Client: The target is the gamma-butyrobetaine hydroxylase-like N-terminal domain-containing protein from Anatilimnocola: MSADFATIPPQSVRRDHSAGVLHIAWHDGLAAAVKYPLVRVACSCARCVDEVTGKRLIDITDIDPLVIAQELQGVGSYAIRIQWSDGHNTGLYTWPQLRALSESSVA

The starting binder is a nanobody, numbered sequentially: DVQLVESGGGLVQPGGSLRLSCAASESISGIPVLAWYRQGPGEQRELVAVINTYIGPQYADSVKGRFTISRDNAKNMVYLLMSNLRPEDTAVYYCNRRYRGPWGQGTQVTVSS

Predicted starting complex, target first:
Amino acid sequence: MSADFATIPPQSVRRDHSAGVLHIAWHDGLAAAVKYPLVRVACSCARCVDEVTGKRLIDITDIDPLVIAQELQGVGSYAIRIQWSDGHNTGLYTWPQLRALSESSVA
Amino acid sequence: DVQLVESGGGLVQPGGSLRLSCAASESISGIPVLAWYRQGPGEQRELVAVINTYIGPQYADSVKGRFTISRDNAKNMVYLLMSNLRPEDTAVYYCNRRYRGPWGQGTQVTVSS
């Protein structure tokens, strides 16, 4: 695994409710605006991913398109937790996961 | 590191279909983001499609509804199914991880009547 994703938090993570996106800036200059439903559907907790098979248990059609990130909380030095407006708050988003989300923006 | 080799290109008529393949030299199950790019004559390389372990496929607007990216981790393959091809889809197509080199030789797709 690349050390950049496992050990280095992003430069910034910022909520933008008017645009409905999470802004993520990385130290290598990558900046992404990821729509809240895409961040929400990427949750890897036990309610969202089958722990035995690794299959995702939700898809984008299961997510309220108007979902917002109500709070962000740091978890140690390796992740954030997001409190979602749909009541979901059980998932951690590690730096490699946030990086993969940032790298999936097409435009 | 992992080498990605493209194949499946060819000459097709407008409206035709092709499936491109990308064979990896080692396991891709630990690679969360894989993508197809293309470079047309005299153009810069552009992103066409991305497949992400967490959110699935994403597409450039120019190919939405016509192209399908997929992956088969067991076979270490990435695919691009291209349907309803147009002359402007003519390009060399490349498979790679985002924001990483080096590039393979690519596979030529030519859409011509």
């Amino acid at each position: 695994m690349s050390a950049d994703f496992a050990t280095i938090p992003p430069q910034s993570v910022r909520r933008d409710h008017s645009a409905g996106v999470l802004h993520i800036a990385w130290h290598d200059g990558l900046a992404a605006a990821v729509k809240y439903p895409l961040v929400r559907v990427a949750c890897s907790c036990a309610r969202c991913v089958d722990e035995v098979t690794g299959k995702r248990l939700i898809d984008i059609t299961d997510i309220d398109p108007l979902v917002i990130a109500q709070e962000l909380q740091g978890v140690g030095s390796y992740a954030i937790r997001i409190q979602w407006s749909d009541g979901h708050n059980t998932g951690l988003y590690t730096w490699p996961q946030l990086r993969a989300l940032s790298e999936s923006s097409v435009a | 590191d992992v080498q990605l080799v493209e194949s499946g290109g060819g000459l097709v008529q407008p409206g035709g279909s092709l499936r491109l393949s990308c064979a990896a030299s080692e396991s891709i199950s630990g690679i969360p983001v894989l993508a197809w790019y293309r470079q047309g004559p005299g153009e810069q390389r552009e992103l066409v499609a991305v497949i992400n372990t967490y959110i699935g496929p994403q597409y450039a607007d120019s190919v939405k509804g016509r192209f399908t990216i997929s992956r088969d981790n067991a076979k270490n393959m990435v695919y691009l199914l291209m349907s309803n091809l147009r002359p402007e889809d003519t390009a060399v197509y490349y498979c790679n991880r985002r924001y990483r080199g080096p590039w393979g030789q690519g596979t030529q797709v030519t859409v011509s009547s």

Consultant: Every structure and binding outcome discussed here is a computational prediction, not a measurement.

Client: Does editing the binder with V50A and R100I leave its affinity intact?

Consultant: Predicted affinity actually increases, so this becomes the parent sequence. In CDR2, the smaller Ala50 still touches target Ser104, which framework Leu47 now reaches too. In CDR3, Ile100 gives up arginine's salt bridge to target Glu103 and finds no lasting partner. Binder Arg98 also loses Glu103, and binder Pro32 loses target Ala100. These contacts don't readily explain the gain.

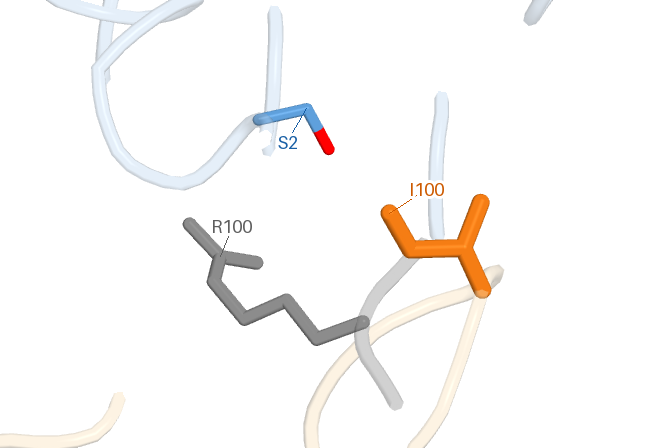
R100I near target Ser2, with the old binder overlaid on the new pose, the old side chain gray, the new orange and the target blue. These views use one predicted model apiece and draw its polar contacts as dashes; the text counts only contacts that most of the models share.

Client: Would you expect A50Q and Q58M to destabilise the complex?

Consultant: No, it is likely much more stable, and both edits join the parent sequence. Binder Gln50 keeps alanine's packing on target Ser104 and adds hydrogen bonds to its side chain and backbone. Binder position 58 only grazes the target either way. The pose shifts: binder Pro32 gains target Ala100 and Glu103, binder Tyr54 gains target Pro96, and framework Leu47 loses contact. The amide's hydrogen bonds are a plausible cause, though neither edit is isolated.

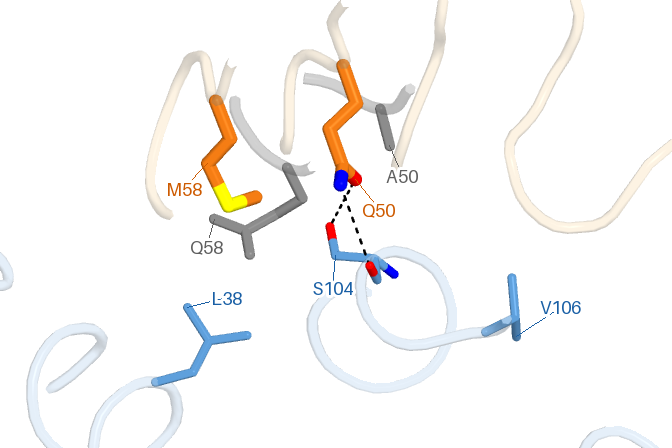
A50Q and Q58M beside target Leu38, Ser104 and Val106.

Client: Explain briefly how V33I and Q50F change binding.

Consultant: They sharply erode predicted binding, leaving no reliable pose, so the parent sequence stays. There, CDR1's Val33 rests against target Ala100, Glu103 and Ser104. Isoleucine may crowd that helix, and phenylalanine's ring cannot reproduce binder Gln50's hydrogen bonds.

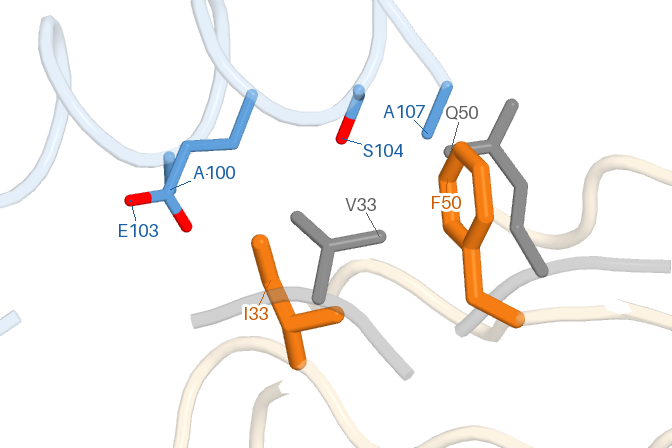
V33I and Q50F beside target Ala100, Glu103 and Ser104.

Client: Do Y54N and Y99F weaken or strengthen binding?

Consultant: They greatly weaken predicted binding. In the parent sequence, CDR2's Tyr54 covers target Pro96, Gln97 and Ala100, while CDR3's Tyr99 meets target Leu30 and Glu103. With no dependable pose, I can only suspect the lost ring at 54 or hydroxyl at 99.

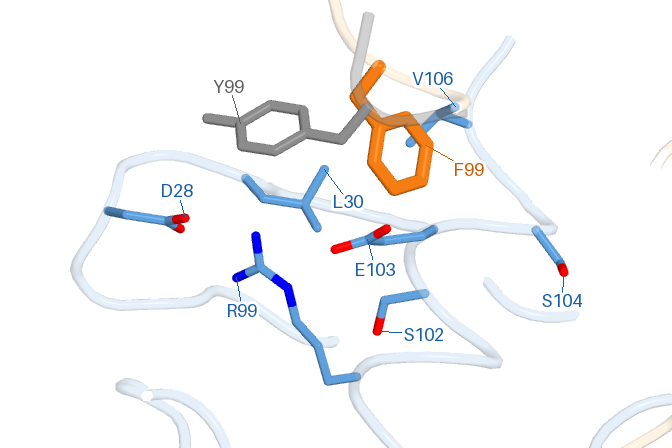
Y99F overlaid on the parent pose, near target Leu30 and Glu103.

Client: Does affinity survive N52Q and G56P?

Consultant: No, predicted affinity drops steeply, and the binder's placement becomes uncertain. CDR2's Asn52 had hydrogen-bonded to target Ser104 and the Ala100 backbone, and glutamine may be too long for that. Binder Gly56 had no stable contact, but proline could distort the loop.

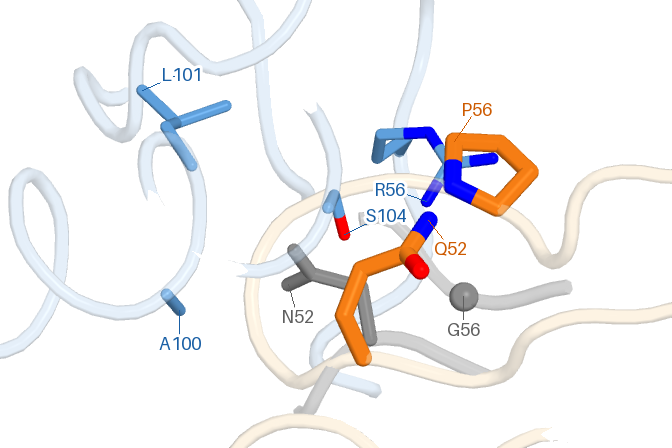
N52Q and G56P overlaid on the parent pose, near target Arg56, Ala100 and Ser104.

Client: Would G30V and Y54H destabilise the complex?

Consultant: Yes, likely severely; no convincing pose emerges. Histidine offers a smaller, more polar ring where tyrosine covered target Pro96, Gln97 and Ala100. CDR1's Gly30 had no regular partner, although valine could restrict its backbone.

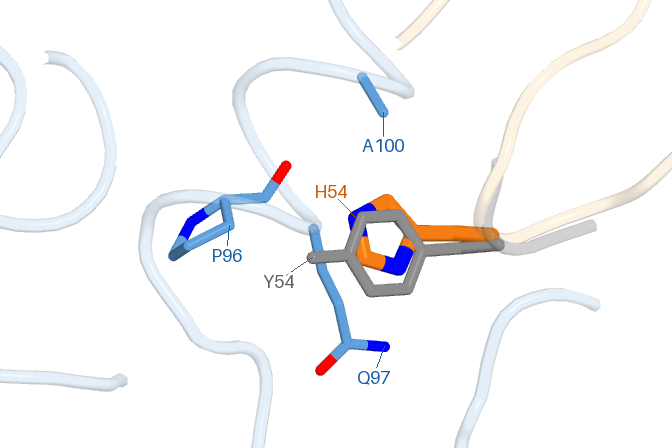
Y54H overlaid on the parent pose, near target Pro96, Gln97 and Ala100.

Client: How do M58Q and Y99H change binding?

Consultant: They erode it badly in the prediction, which cannot place the binder confidently. Restored glutamine at binder position 58 made only glancing contact earlier. That casts suspicion on histidine replacing tyrosine against target Leu30 and Glu103, without ruling out a role for methionine.

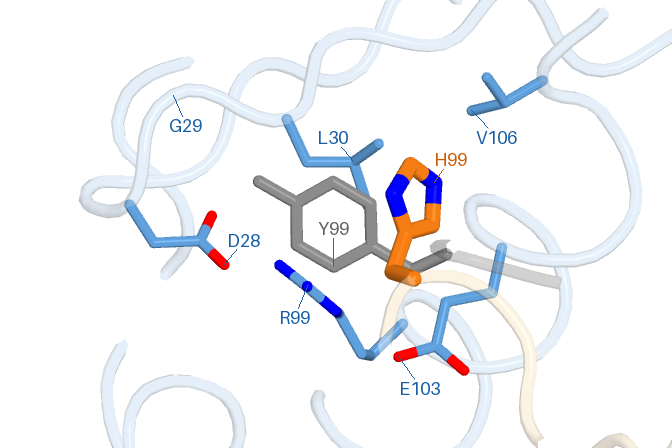
Y99H beside target Leu30 and Glu103.

Client: Do Y54W and R97L weaken or strengthen binding?

Consultant: They weaken modelled binding considerably, with no trustworthy pose. Tryptophan may be too bulky for tyrosine's place by target Pro96. CDR3's Arg97 only brushed target Glu103, but leucine removes a positive charge near that acid.

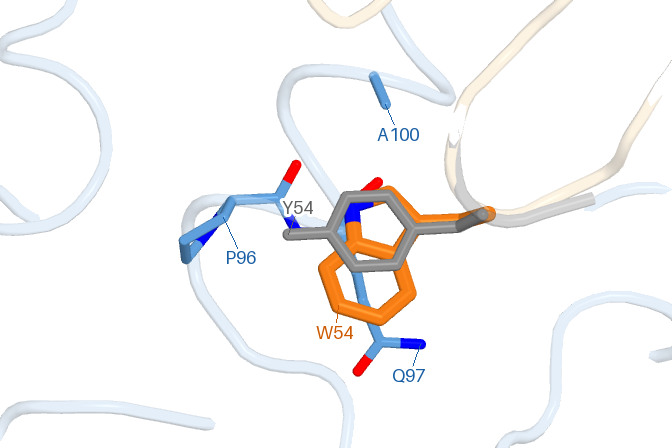
Y54W overlaid on the parent pose, near target Pro96, Gln97 and Ala100.

Client: Do P32T and R97K leave affinity intact?

Consultant: No, computed affinity falls sharply, and the pose is unresolved. Binder Pro32 lay against target Ala100 and Glu103; threonine may loosen both that packing and CDR1. Lysine keeps the charge at binder position 97, though not arginine's shape.

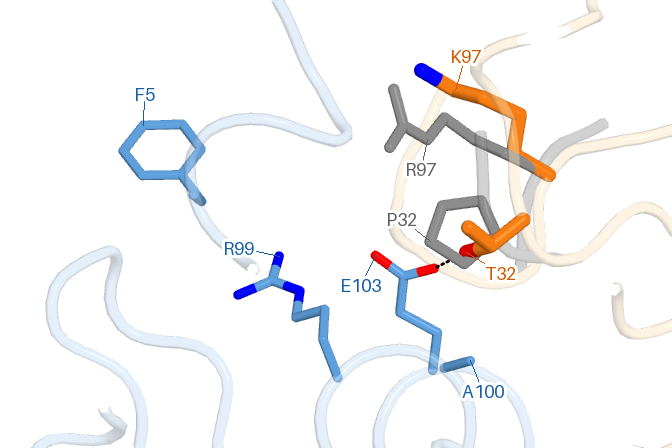
P32T and R97K beside target Ala100 and Glu103.

Client: Would you expect Y54W and I55F to destabilise the complex?

Consultant: Yes, it is likely far less stable, with no clear arrangement. Binder Ile55 nestled against target Leu38, Ala42 and Arg56, beside binder Tyr54. Enlarging both neighbours may overfill the site, even though both stay hydrophobic.

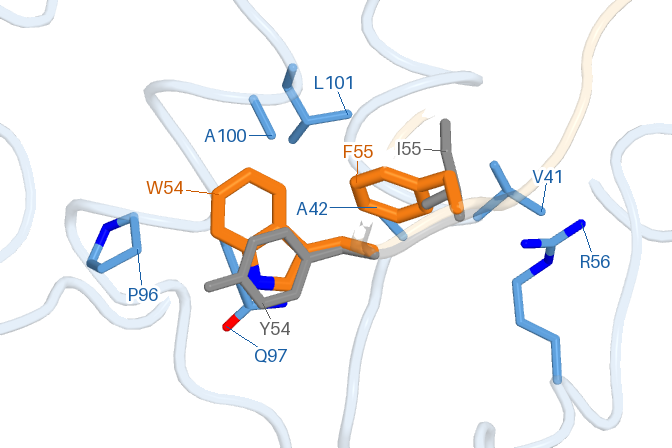
Y54W and I55F overlaid on the parent pose, near target Ala42, Arg56 and Pro96.

Client: What do Y54R and R98M do to binding?

Consultant: They heavily erode predicted binding, leaving the placement doubtful. CDR3's Arg98 had hydrogen-bonded to the backbone of target Ser104 and Val106, which methionine's side chain cannot do. At binder position 54, a flexible charged chain replaces the packing ring.

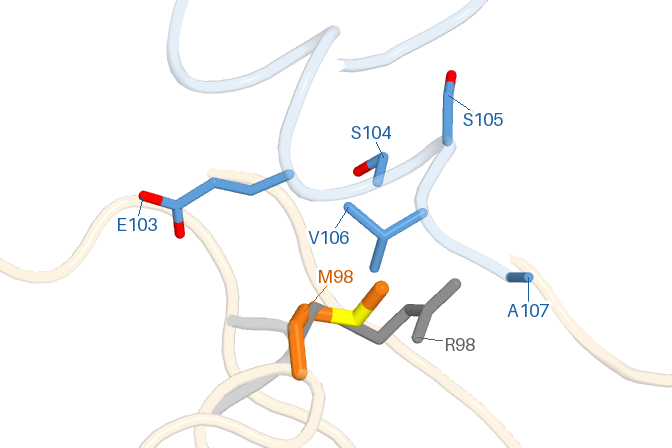
R98M overlaid on the parent pose, near target Ser104 and Val106.

Client: Is binding weaker or stronger with N52A and R98L?

Consultant: It is predicted to be much weaker, without a credible pose. Both original side chains hydrogen-bonded to the target backbone, at Ala100, Ser104 and Val106 between them. Their nonpolar replacements presumably forfeit those anchors.

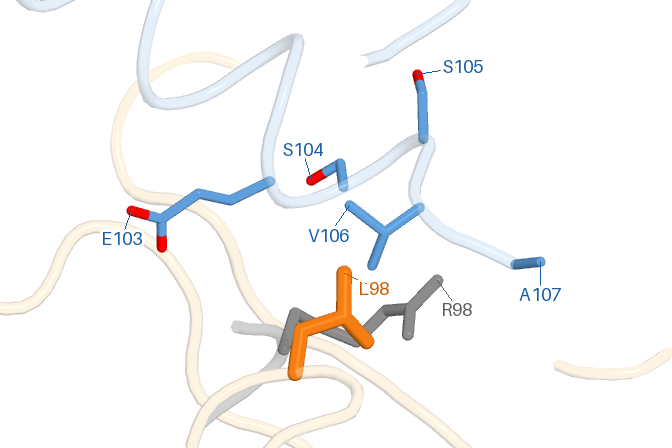
R98L overlaid on the parent pose, near target Ser104 and Val106.

Client: Is affinity preserved with N52D and R98N?

Consultant: No, expected affinity plunges, and no pose is secure. Aspartate matches asparagine's size but cannot donate a hydrogen bond to target Ala100's backbone. Asparagine at binder position 98 may be too short to reach arginine's partners.

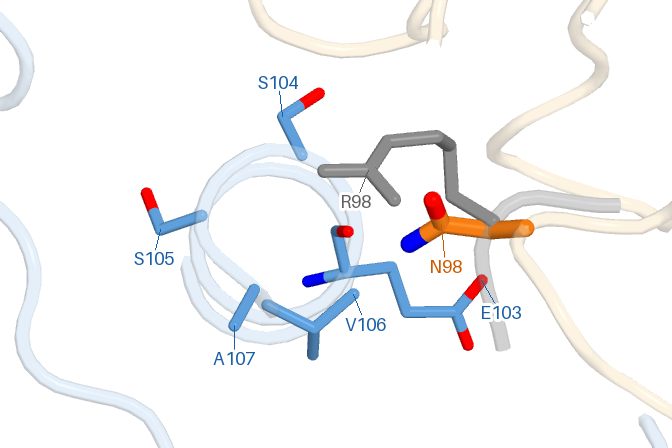
R98N overlaid on the parent pose, near target Glu103, Ser104 and Val106.

Client: Would P32N and Y54H destabilise the complex?

Consultant: Yes, likely by a wide margin, and its geometry becomes unclear. Both original rings leaned on target Ala100, whose methyl group may suit these more polar replacements poorly.

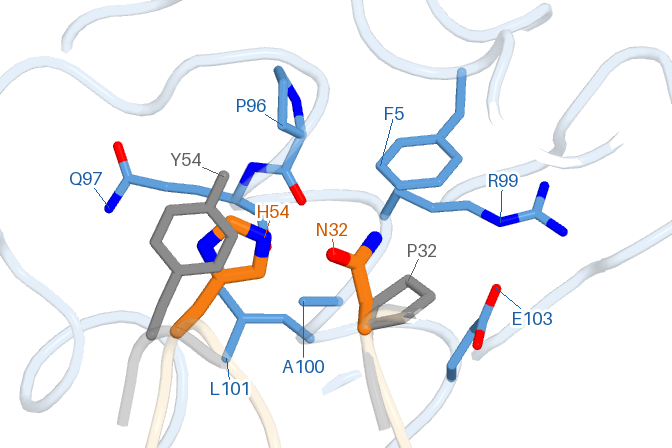
P32N and Y54H overlaid on the parent pose, near target Pro96, Ala100 and Glu103.

Client: Explain how G30L and Y54H affect binding.

Consultant: They greatly erode modelled binding, with no firm placement. Histidine again replaces tyrosine against target Pro96, Gln97 and Ala100, making it a recurring suspect, although leucine could separately strain CDR1 at the former glycine.

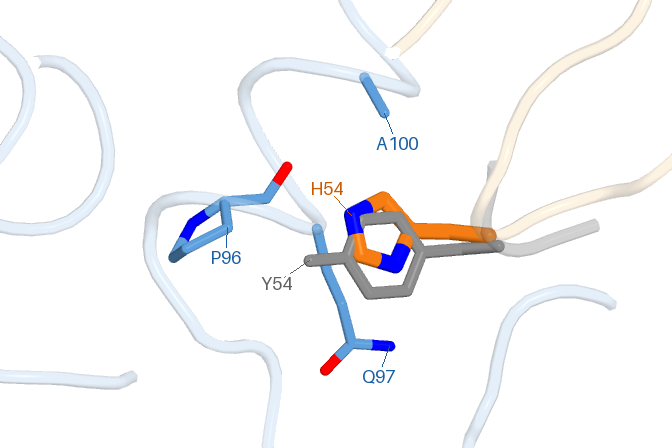
Y54H overlaid on the parent pose, near target Pro96, Gln97 and Ala100.

Client: Do V33S and Y54E weaken or strengthen binding?

Consultant: They weaken predicted binding drastically, and the pose is indeterminate. Valine and tyrosine both offered nonpolar surface to the target helix around Ala100. Small, polar serine and charged glutamate probably cover it poorly.

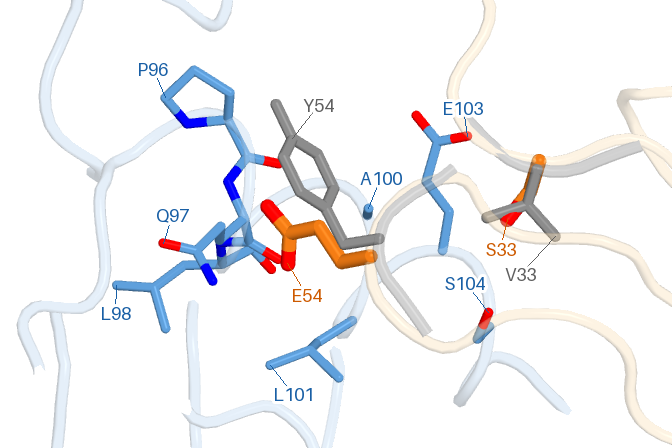
V33S and Y54E overlaid on the parent pose, near target Pro96, Ala100 and Ser104.

Client: Do N52E and Y54D leave affinity intact?

Consultant: No, predicted affinity is far lower, with no reliable pose. CDR2 loses its hydrogen-bond donor to target Ala100 and its ring against target Pro96. Two nearby acids may also be costly to bury.

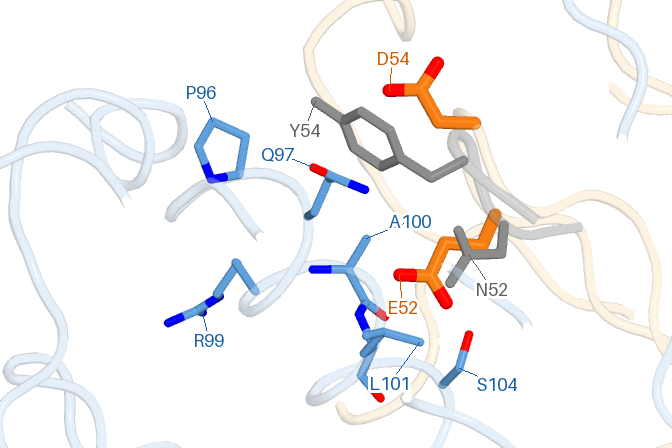
N52E and Y54D overlaid on the parent pose, near target Pro96, Ala100 and Ser104.

Client: Which design comes out best overall?

Consultant: The one carrying V50Q, Q58M and R100I relative to the start. It is predicted to bind far better, with moderate confidence in its interface: DVQLVESGGGLVQPGGSLRLSCAASESISGIPVLAWYRQGPGEQRELVAQINTYIGPMYADSVKGRFTISRDNAKNMVYLLMSNLRPEDTAVYYCNRRYIGPWGQGTQVTVSS

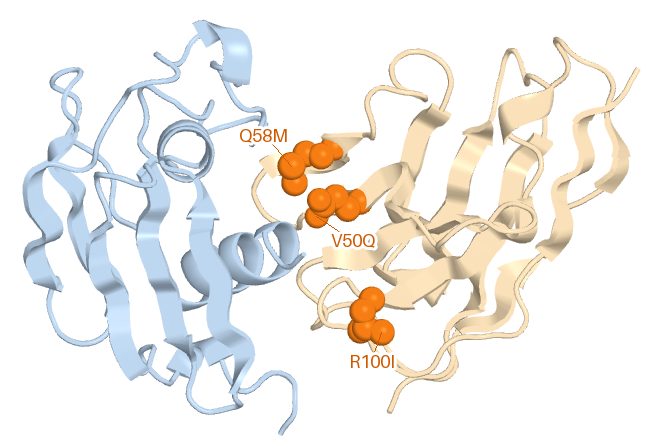
The final complex, with the target pale blue, the binder pale orange and side chains differing from the start as orange spheres.

Client: What does this target want from a binder?

Consultant: The predictions favour close packing and hydrogen bonds along the target helix from Pro96 to Ser104. On the binder, they favour the amides Gln50 and Asn52 around target Ser104, and long Arg98 reaching the backbone at the helix's end. The binder's compact Pro32 and Val33 and aromatic Tyr54 cover the helix, while hydrophobic Ile55 and aromatic Tyr99 reach target Leu38 and Leu30, respectively.

They disfavour designs that remove those hydrogen-bond donors, enlarge the packing residues or make them more polar. Even other aromatics at binder position 54 fare poorly, whereas binder Arg100's salt bridge appears dispensable. Because the edits come in pairs, each single-position preference remains an inference.